The target was the transcriptional regulatory protein DegU from unclassified Bacteroidota.

Target sequence: MSQRKIFIVEEDLRFADKLKAFLKERPQWEVTWFATGEEAIQSAHRDPHVVIIDYHLDQLKGQGLNGIDTMKEIRKIAPEAHCWFLSGQKHYGVALQTISEGAEGYIIKDENALVEIGKILDELVEL

Starting antibody Fv, with its heavy (H:) and light (L:) chains each numbered sequentially: VH: QVQLVQSGAEVKKPGSSVKVSCKASGGIFRYYISSWVRQAPGQGLEWMGGILLQFGLTNYAQKFQGRVTITADESTSTAYMELSSLRSEDTAVYYCARIRGNNGVLTFWGQGTLVTVSS VL: DIVMTQSPDSLAVSLGERATINCKSSQSLLSSSTGLNLLAWYQQKPGQPPKLLIYWASRRASGVPDRFSGSGSGTDFTLTISSLQAEDVAVYYCQQSLNLIRTFGQGTKVEIK

A model of the two together, with the target as the first chain:
């Protein structure tokens, strides 16, 4: 019936384009793309059902918010959002920190990432 | 929907161990925090510990540290709780429960497994 | 560990009347990062596993009737059943989720007077 909103906060355009193409097969999701945490926060009032955030935001944009700080600010505005992180690396301490701050999960950007995201979104759309 | 089905009731002797299984159907198993809660007859709920399945990271309540081991098998979508050095006060119903979602609370519960420890 | 204390231990209420259960934590459950109070309420009927009723002190879980409401902040929390029904006879537990190590209150048994 109505689409669920998903925010994707990712500065890597190549991965973003792959994920966007992959999600075309899932029209139940209304996808909004943000290159920065700040832009996603400004739109968080739209009450996204899911937010997928690159853990390593702010590397190039002059002291912008990182992934964890972005999630914290989004959760103040949209606490019901299912927050998930993307990372190129396994960091057990980081994963535990993100869960303790309210993240639902932590996805490694490997060759299976898109398939994993698809499975996660298929479950989350029903929540 | 996530459904959790636990292994059947067990009767154990003091000093032995018990291993309770919790099989999940539905959902993506590896991203759940699998938790265990027990309830002695006529008593309240007591959180025992949990495992973040993705990384195999465990956390145990201090009362059970050293006696409880929580493990998981992703290939069968099954979590396990093993409690060793059993005593009569360990007689309880043992529940598995899962945290998956934005609220961090025990949303999905198994049916419970009665473990009776008697001489 | 965060100690959770409920009052009363048991409560008898006439059908259709209001039931009120209090929960007090040994430390504030207010998350500094989100501003949410990380307290949940569970209902447990005889012979059944617990069922989530309320999360974040005041948000009803899916499928929970609106006669159930939660309130409170910091260290003091309340579960209210605005008009007690026969099916509401149960033990109610509060639980903190501020720490990875969860703790429950001792429970409050609600009966029909």

Every structure and every effect on binding described here came from computation, not from experiment.

Swapping in L:L36Q was predicted to leave the antibody a weaker binder of DegU. The CDR-L1 leucine had rested against target P79, which glutamine only grazed, and nearby L:S33 lost its contact with target K72. A polar amide was probably a poor partner for the nonpolar proline ring. The starting design remained the baseline.

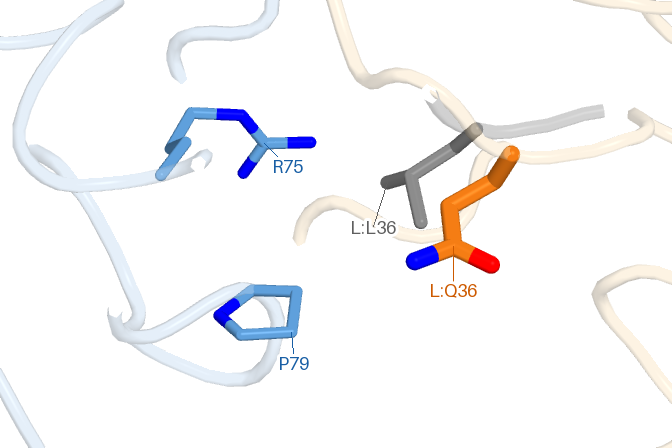
L:L36Q is shown near target R75 and P79, with the old side chain in gray, the new one in orange and target residues in blue. In every panel, a dashed line is a polar contact in that particular model; the description keeps to bonds found in a majority of the models.

Engineered into the baseline together, H:I28T, H:G101S and L:W56L roughly preserved predicted binding. Threonine kept the isoleucine's contacts with target K119, I120 and E123 and added a hydrogen bond to E123, while serine, like glycine, hardly reached target E104. In CDR-L2, leucine gave up most of the tryptophan's packing against target P79 and E80. Gains elsewhere, including a hydrogen bond from H:N103 to target R75, may have offset that loss. None of the changes was kept.

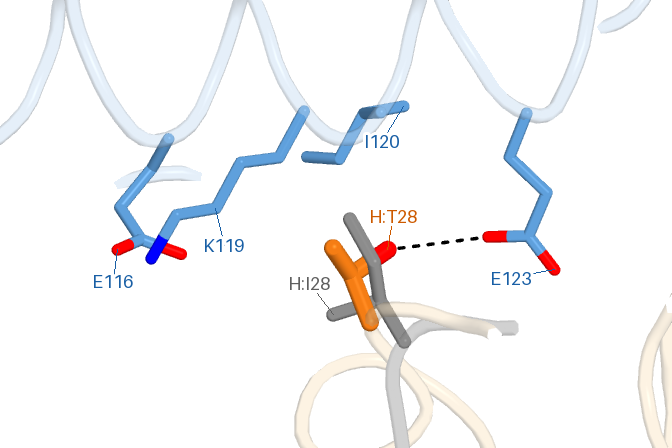
H:I28T is shown with target E116, K119, I120 and E123.

Relative to the baseline, H:F55I, H:N102H and H:G104R raised the computed affinity. In CDR-H2, isoleucine stayed against target Y92 and traded A95 and Y106 for L96, a good chemical match for an aliphatic side chain. In CDR-H3, histidine retained the contacts with target R75 and H82 and engaged the side chain of E80 instead of its backbone. Arginine reached where glycine had made no lasting contact, lying against target I99 and hydrogen bonding to the backbone of I99 and A103. No change could be credited alone, and all three entered the new baseline.

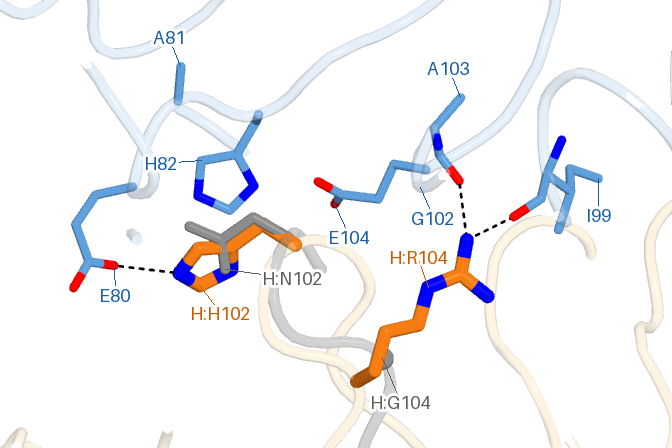
H:N102H and H:G104R are shown among target residues including E80, H82, I99 and A103.

Scoring H:G27P, H:Y32I and L:Y55V together suggested far poorer binding. H:Y32 had both packed against and hydrogen bonded to target E123, L:Y55 had done the same with target E80, and H:G27 had only skimmed E123. The variant could not be placed reliably on the target, so its contacts were unknown. Losing the tyrosine hydroxyls or stiffening CDR-H1 with proline could have been responsible. The changes were discarded.

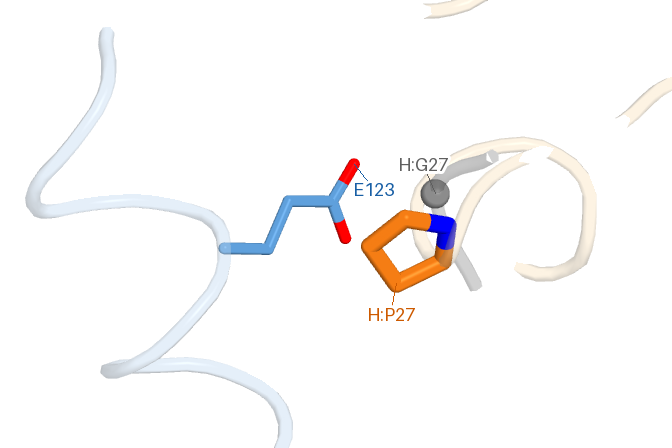
H:G27P is shown near target E123, with the variant laid onto the earlier design's pose.

Introducing H:G101H was expected to make the antibody a weaker binder. Glycine had sat lightly beside target G102 and E104, whereas histidine packed against I99 and G102 and hydrogen bonded to the I99 backbone. However, H:H102 shifted its hydrogen bond from the side chain of target E80 to the backbone, and H:R30 lost its salt bridge to target E116. The added bulk seemed to gain local contacts at the expense of others, and glycine stayed.

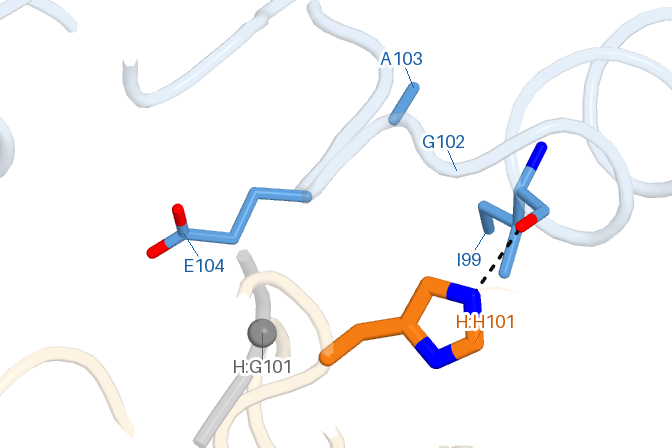
H:G101H is shown with target I99, G102, A103 and E104.

Built into the baseline, H:S34I tightened the modelled binding. Neither serine nor isoleucine made a stable contact with the target, so the effect was presumably indirect, perhaps through the way the heavy-chain loops were supported. H:R98 gained a salt bridge to target E123 and H:H102 a backbone hydrogen bond to target E104, while H:I28 and H:Y32 lost their hydrogen bonds to E123. This design became the baseline.

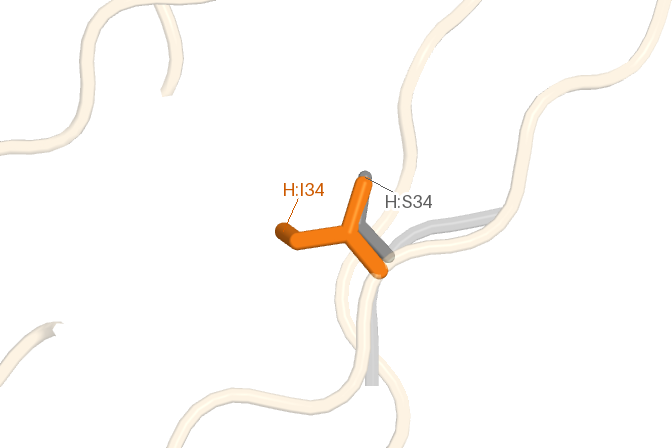
H:S34I is shown with no target residue close enough to be drawn.

Against that baseline, H:I28F, H:Y31L and L:R59A sharply lowered predicted affinity. Phenylalanine lay against target E116 rather than K119 and I120. Leucine kept the tyrosine's hydrophobic partners, target W84 and I120, but could not replace its hydrogen bond to E116. Alanine removed the salt bridge to target E80, and the one between H:R100 and target E104 also disappeared. Losing partners for these acidic residues was a plausible cause, though no single change was isolated. All were dropped.

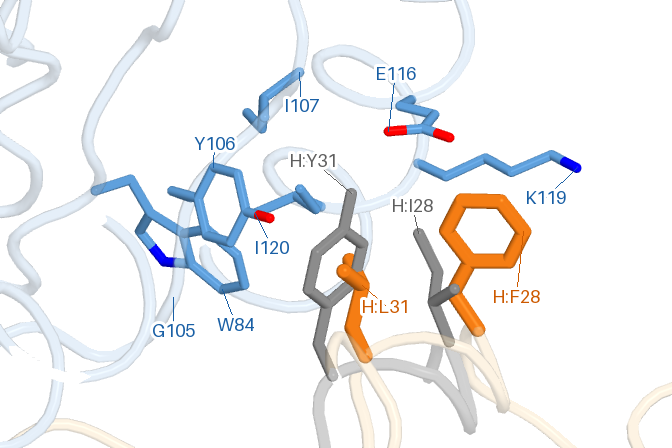
H:Y31L and H:I28F are shown among target residues including W84, E116, K119 and I120.

Evaluating H:I28L, H:Y31D and H:I55S suggested much poorer binding. The original residues had covered largely hydrophobic surface: H:I28 at target K119 and I120, H:Y31 at W84 and I120, and H:I55 at Y92 and L96. No trustworthy model of the new complex emerged. Aspartate would have brought a negative charge near target E116, and serine would have offered little nonpolar surface, but these explanations remained inferences. The baseline stood.

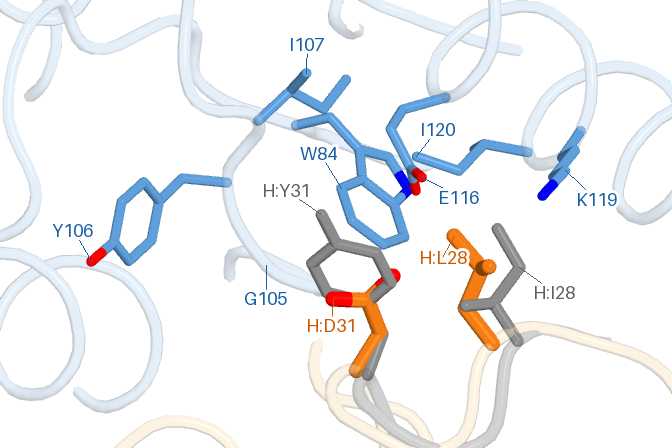
H:Y31D and H:I28L are shown with target residues including W84, Y106, E116 and I120.

Swapping in H:H102G left the antibody a weaker predicted binder. Glycine preserved the backbone hydrogen bond to target R75, but lost the one to E104, along with the histidine's hydrogen bond to E80 and its packing against E80 and H82. Because this change came alone, it pointed to a real role in the model for the histidine, whose ring can supply both a flat surface and polar atoms. Histidine was retained.

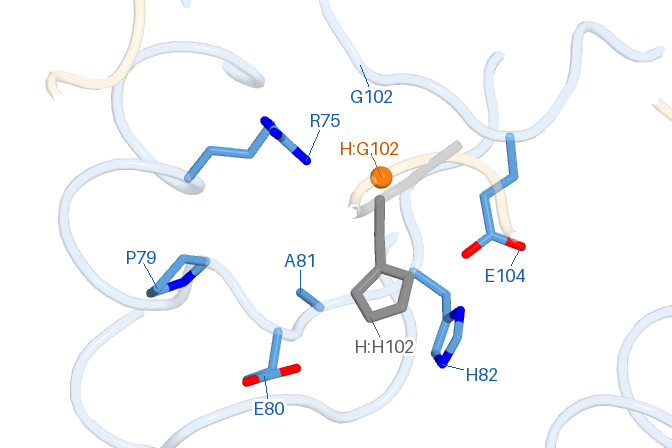
H:H102G is shown with target residues including R75, E80, H82 and E104.

Engineered into the baseline, H:L52I strengthened computed binding. The CDR-H2 leucine had only brushed target L96 and I99, whereas isoleucine settled against I99. The two side chains have the same size and similar hydrophobicity, so moving the branch closer to the backbone probably improved the fit to this target helix. The change was carried into a new baseline.

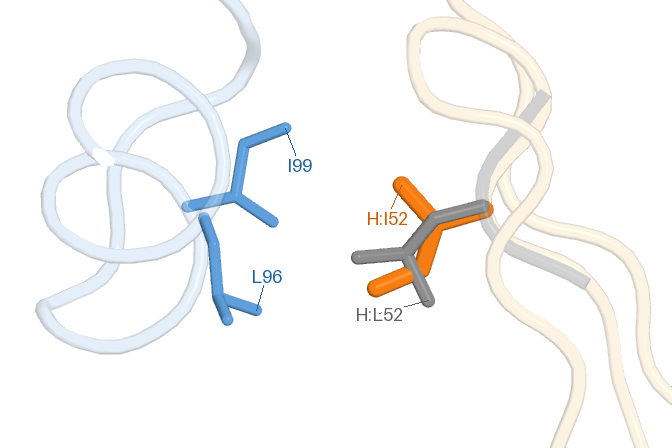
H:L52I is shown beside target L96 and I99.

H:G27R kept predicted affinity at about the baseline level. Where glycine had scarcely met target E123, arginine made a backbone hydrogen bond to it and a salt bridge to D122. H:I28 and H:Y32 also gained contacts, but H:R30 lost its salt bridge to target E116, and packing was lost between H:Y31 and E116 and between H:R100 and target E104. CDR-H1 appeared to have exchanged one acidic site for another, and the change was not adopted.

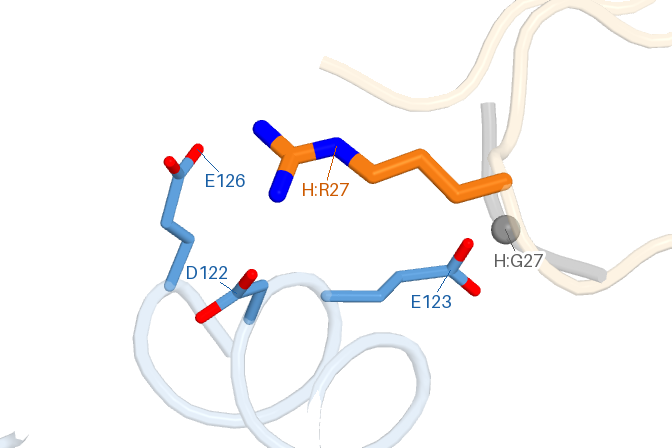
H:G27R is shown with target D122, E123 and E126.

Scoring H:R30H, H:Q54W and L:R59Y suggested poorer binding. Replacing the arginines removed salt bridges to target E116 and E80, leaving histidine without a steady partner and tyrosine only at the fringe of P79 and E80. Tryptophan found packing against target A95, I99 and G105 but gave up the glutamine's hydrogen bond to the Y106 backbone, and H:Y31 slipped off target I120. The new packing apparently did not repay these losses, so the baseline was unchanged.

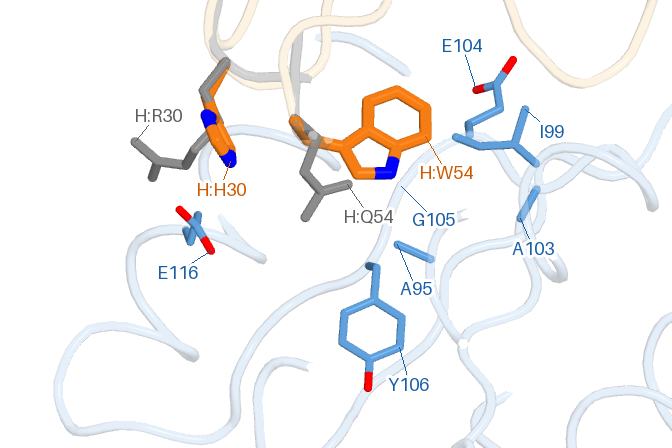
H:Q54W and H:R30H are shown among target residues including A95, I99, G105, Y106 and E116.

Substituting H:I28A, L:T34Y and L:L36G was predicted to give about as good a binder as before. Alanine made only glancing contact where isoleucine had leaned on target K119, and H:I52 lost its packing against target I99. Tyrosine kept the contact with target R75 and extended to G102, possibly compensating. L:L36 was by now only marginally in touch with target P79, which may explain why glycine was tolerated here although glutamine had been costly earlier. These changes were set aside.

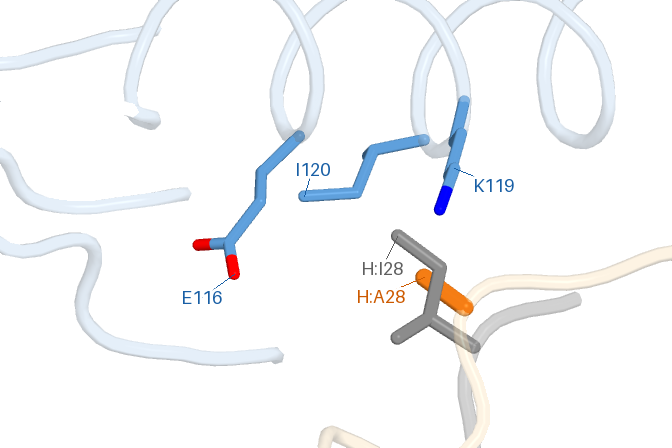
H:I28A is shown with target E116, K119 and I120.

Placed in the baseline, L:S32E left modelled binding essentially intact. Neither residue at this CDR-L1 position held a contact with the target, so the new charge probably had little to attract or repel. H:H102 lost its backbone hydrogen bond to target E104 without an evident penalty. Serine was kept.

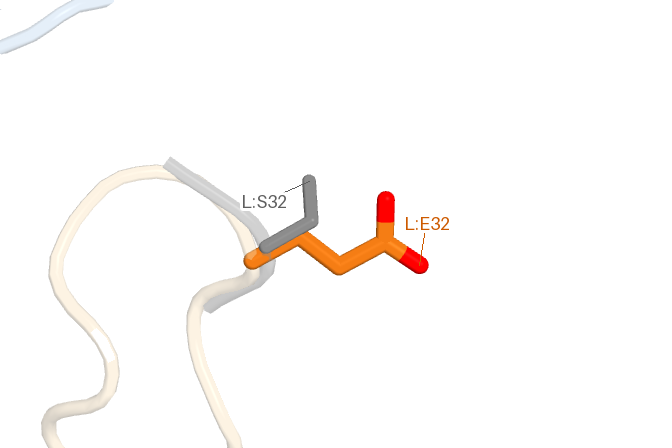
L:S32E is shown without target residues, as none lay near enough to draw.

Compared with the baseline, H:I33E lowered the expected affinity. Isoleucine had made only slight contact with target I99, and glutamate made none that lasted, so direct contacts explained little. Elsewhere, H:Y31 lost packing against target E116, while H:R100 lost packing and H:H102 a backbone hydrogen bond at target E104. A charge in place of a hydrophobic side chain may have unsettled the surrounding loops. The change was rejected.

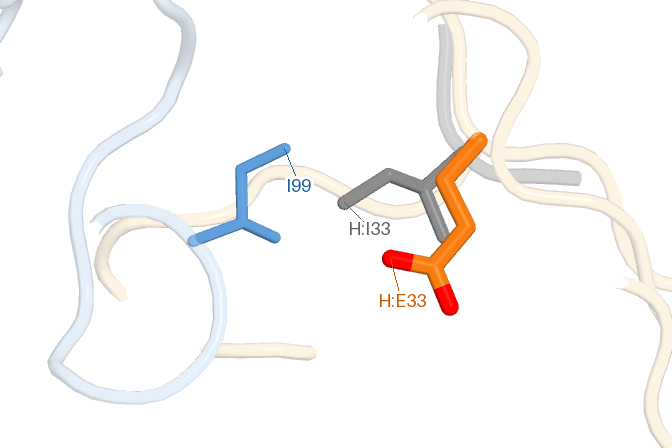
H:I33E is shown near target I99.

Assessing H:G101Y suggested poorer binding to the target. Tyrosine packed against target I99 and G102, but the glycine's backbone hydrogen bond to E104 vanished, as did the one from H:H102 and the packing of H:R100 on the same residue. As with histidine at this position, a large ring seemed to disturb its CDR-H3 neighbours, whereas the small serine had been tolerated in a combined design. Glycine again stayed.

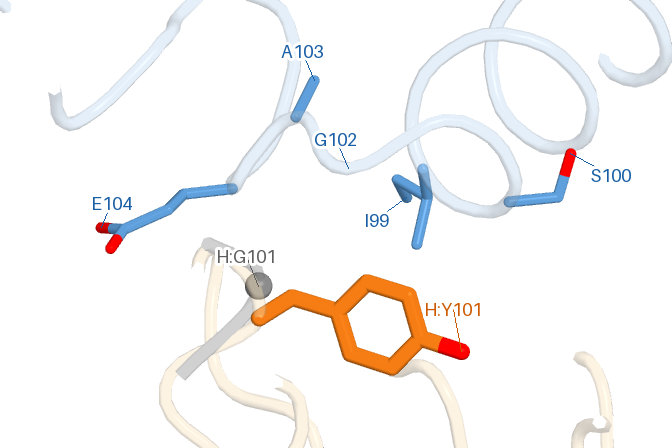
H:G101Y is shown with target I99, S100, G102, A103 and E104.

The best design overall combined H:S34I, H:L52I, H:F55I, H:N102H and H:G104R with an unchanged light chain, and was predicted to bind far better than the starting antibody.

Final sequence: VH: QVQLVQSGAEVKKPGSSVKVSCKASGGIFRYYIISWVRQAPGQGLEWMGGIILQIGLTNYAQKFQGRVTITADESTSTAYMELSSLRSEDTAVYYCARIRGHNRVLTFWGQGTLVTVSS VL: DIVMTQSPDSLAVSLGERATINCKSSQSLLSSSTGLNLLAWYQQKPGQPPKLLIYWASRRASGVPDRFSGSGSGTDFTLTISSLQAEDVAVYYCQQSLNLIRTFGQGTKVEIK

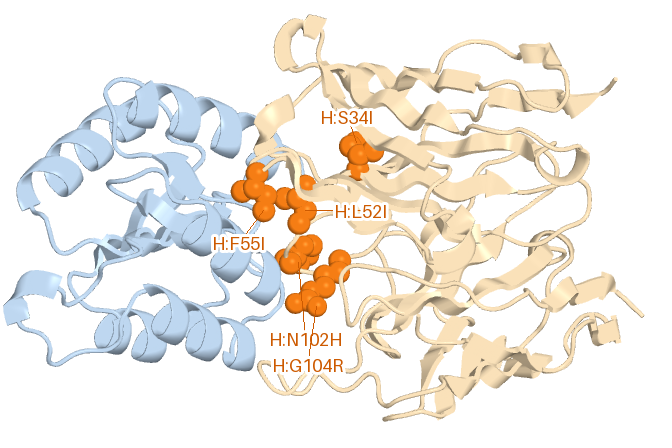
The whole final complex is shown with the target in pale blue, the binder in pale orange and the side chains that differ from the start as orange spheres.

Taken together, the predictions favored a binder that met DegU's acidic residues with positive charges and hydrogen bond donors. In the confidently modelled final complex, H:R30 and H:Y31 engaged target E116, H:R98 and H:R100 paired with target E123, and H:R100 also bridged to target E104. L:Y55 and L:R59 held target E80, with L:W56 packed alongside. Histidine was preferred to glycine at H:102, where it lay against target E80 and H82, while H:Q54 and H:R104 supplied hydrogen bonds to the target backbone at Y106 and S100.

For the hydrophobic helix face formed by target Y92, L96 and I99, the predictions favored isoleucine at H:52 and, as part of a combined change, at H:55. The ring of H:Y31 covered target W84 and I120, and isoleucine at H:34 helped without any steady contact of its own.

The predictions argued against bulky rings at H:101, glutamate at H:33, glutamine at L:36 where leucine packed against target P79, and combinations that stripped tyrosines or arginines from the target's glutamates. New contacts tended to bring no predicted gain when established ones were lost to make room for them.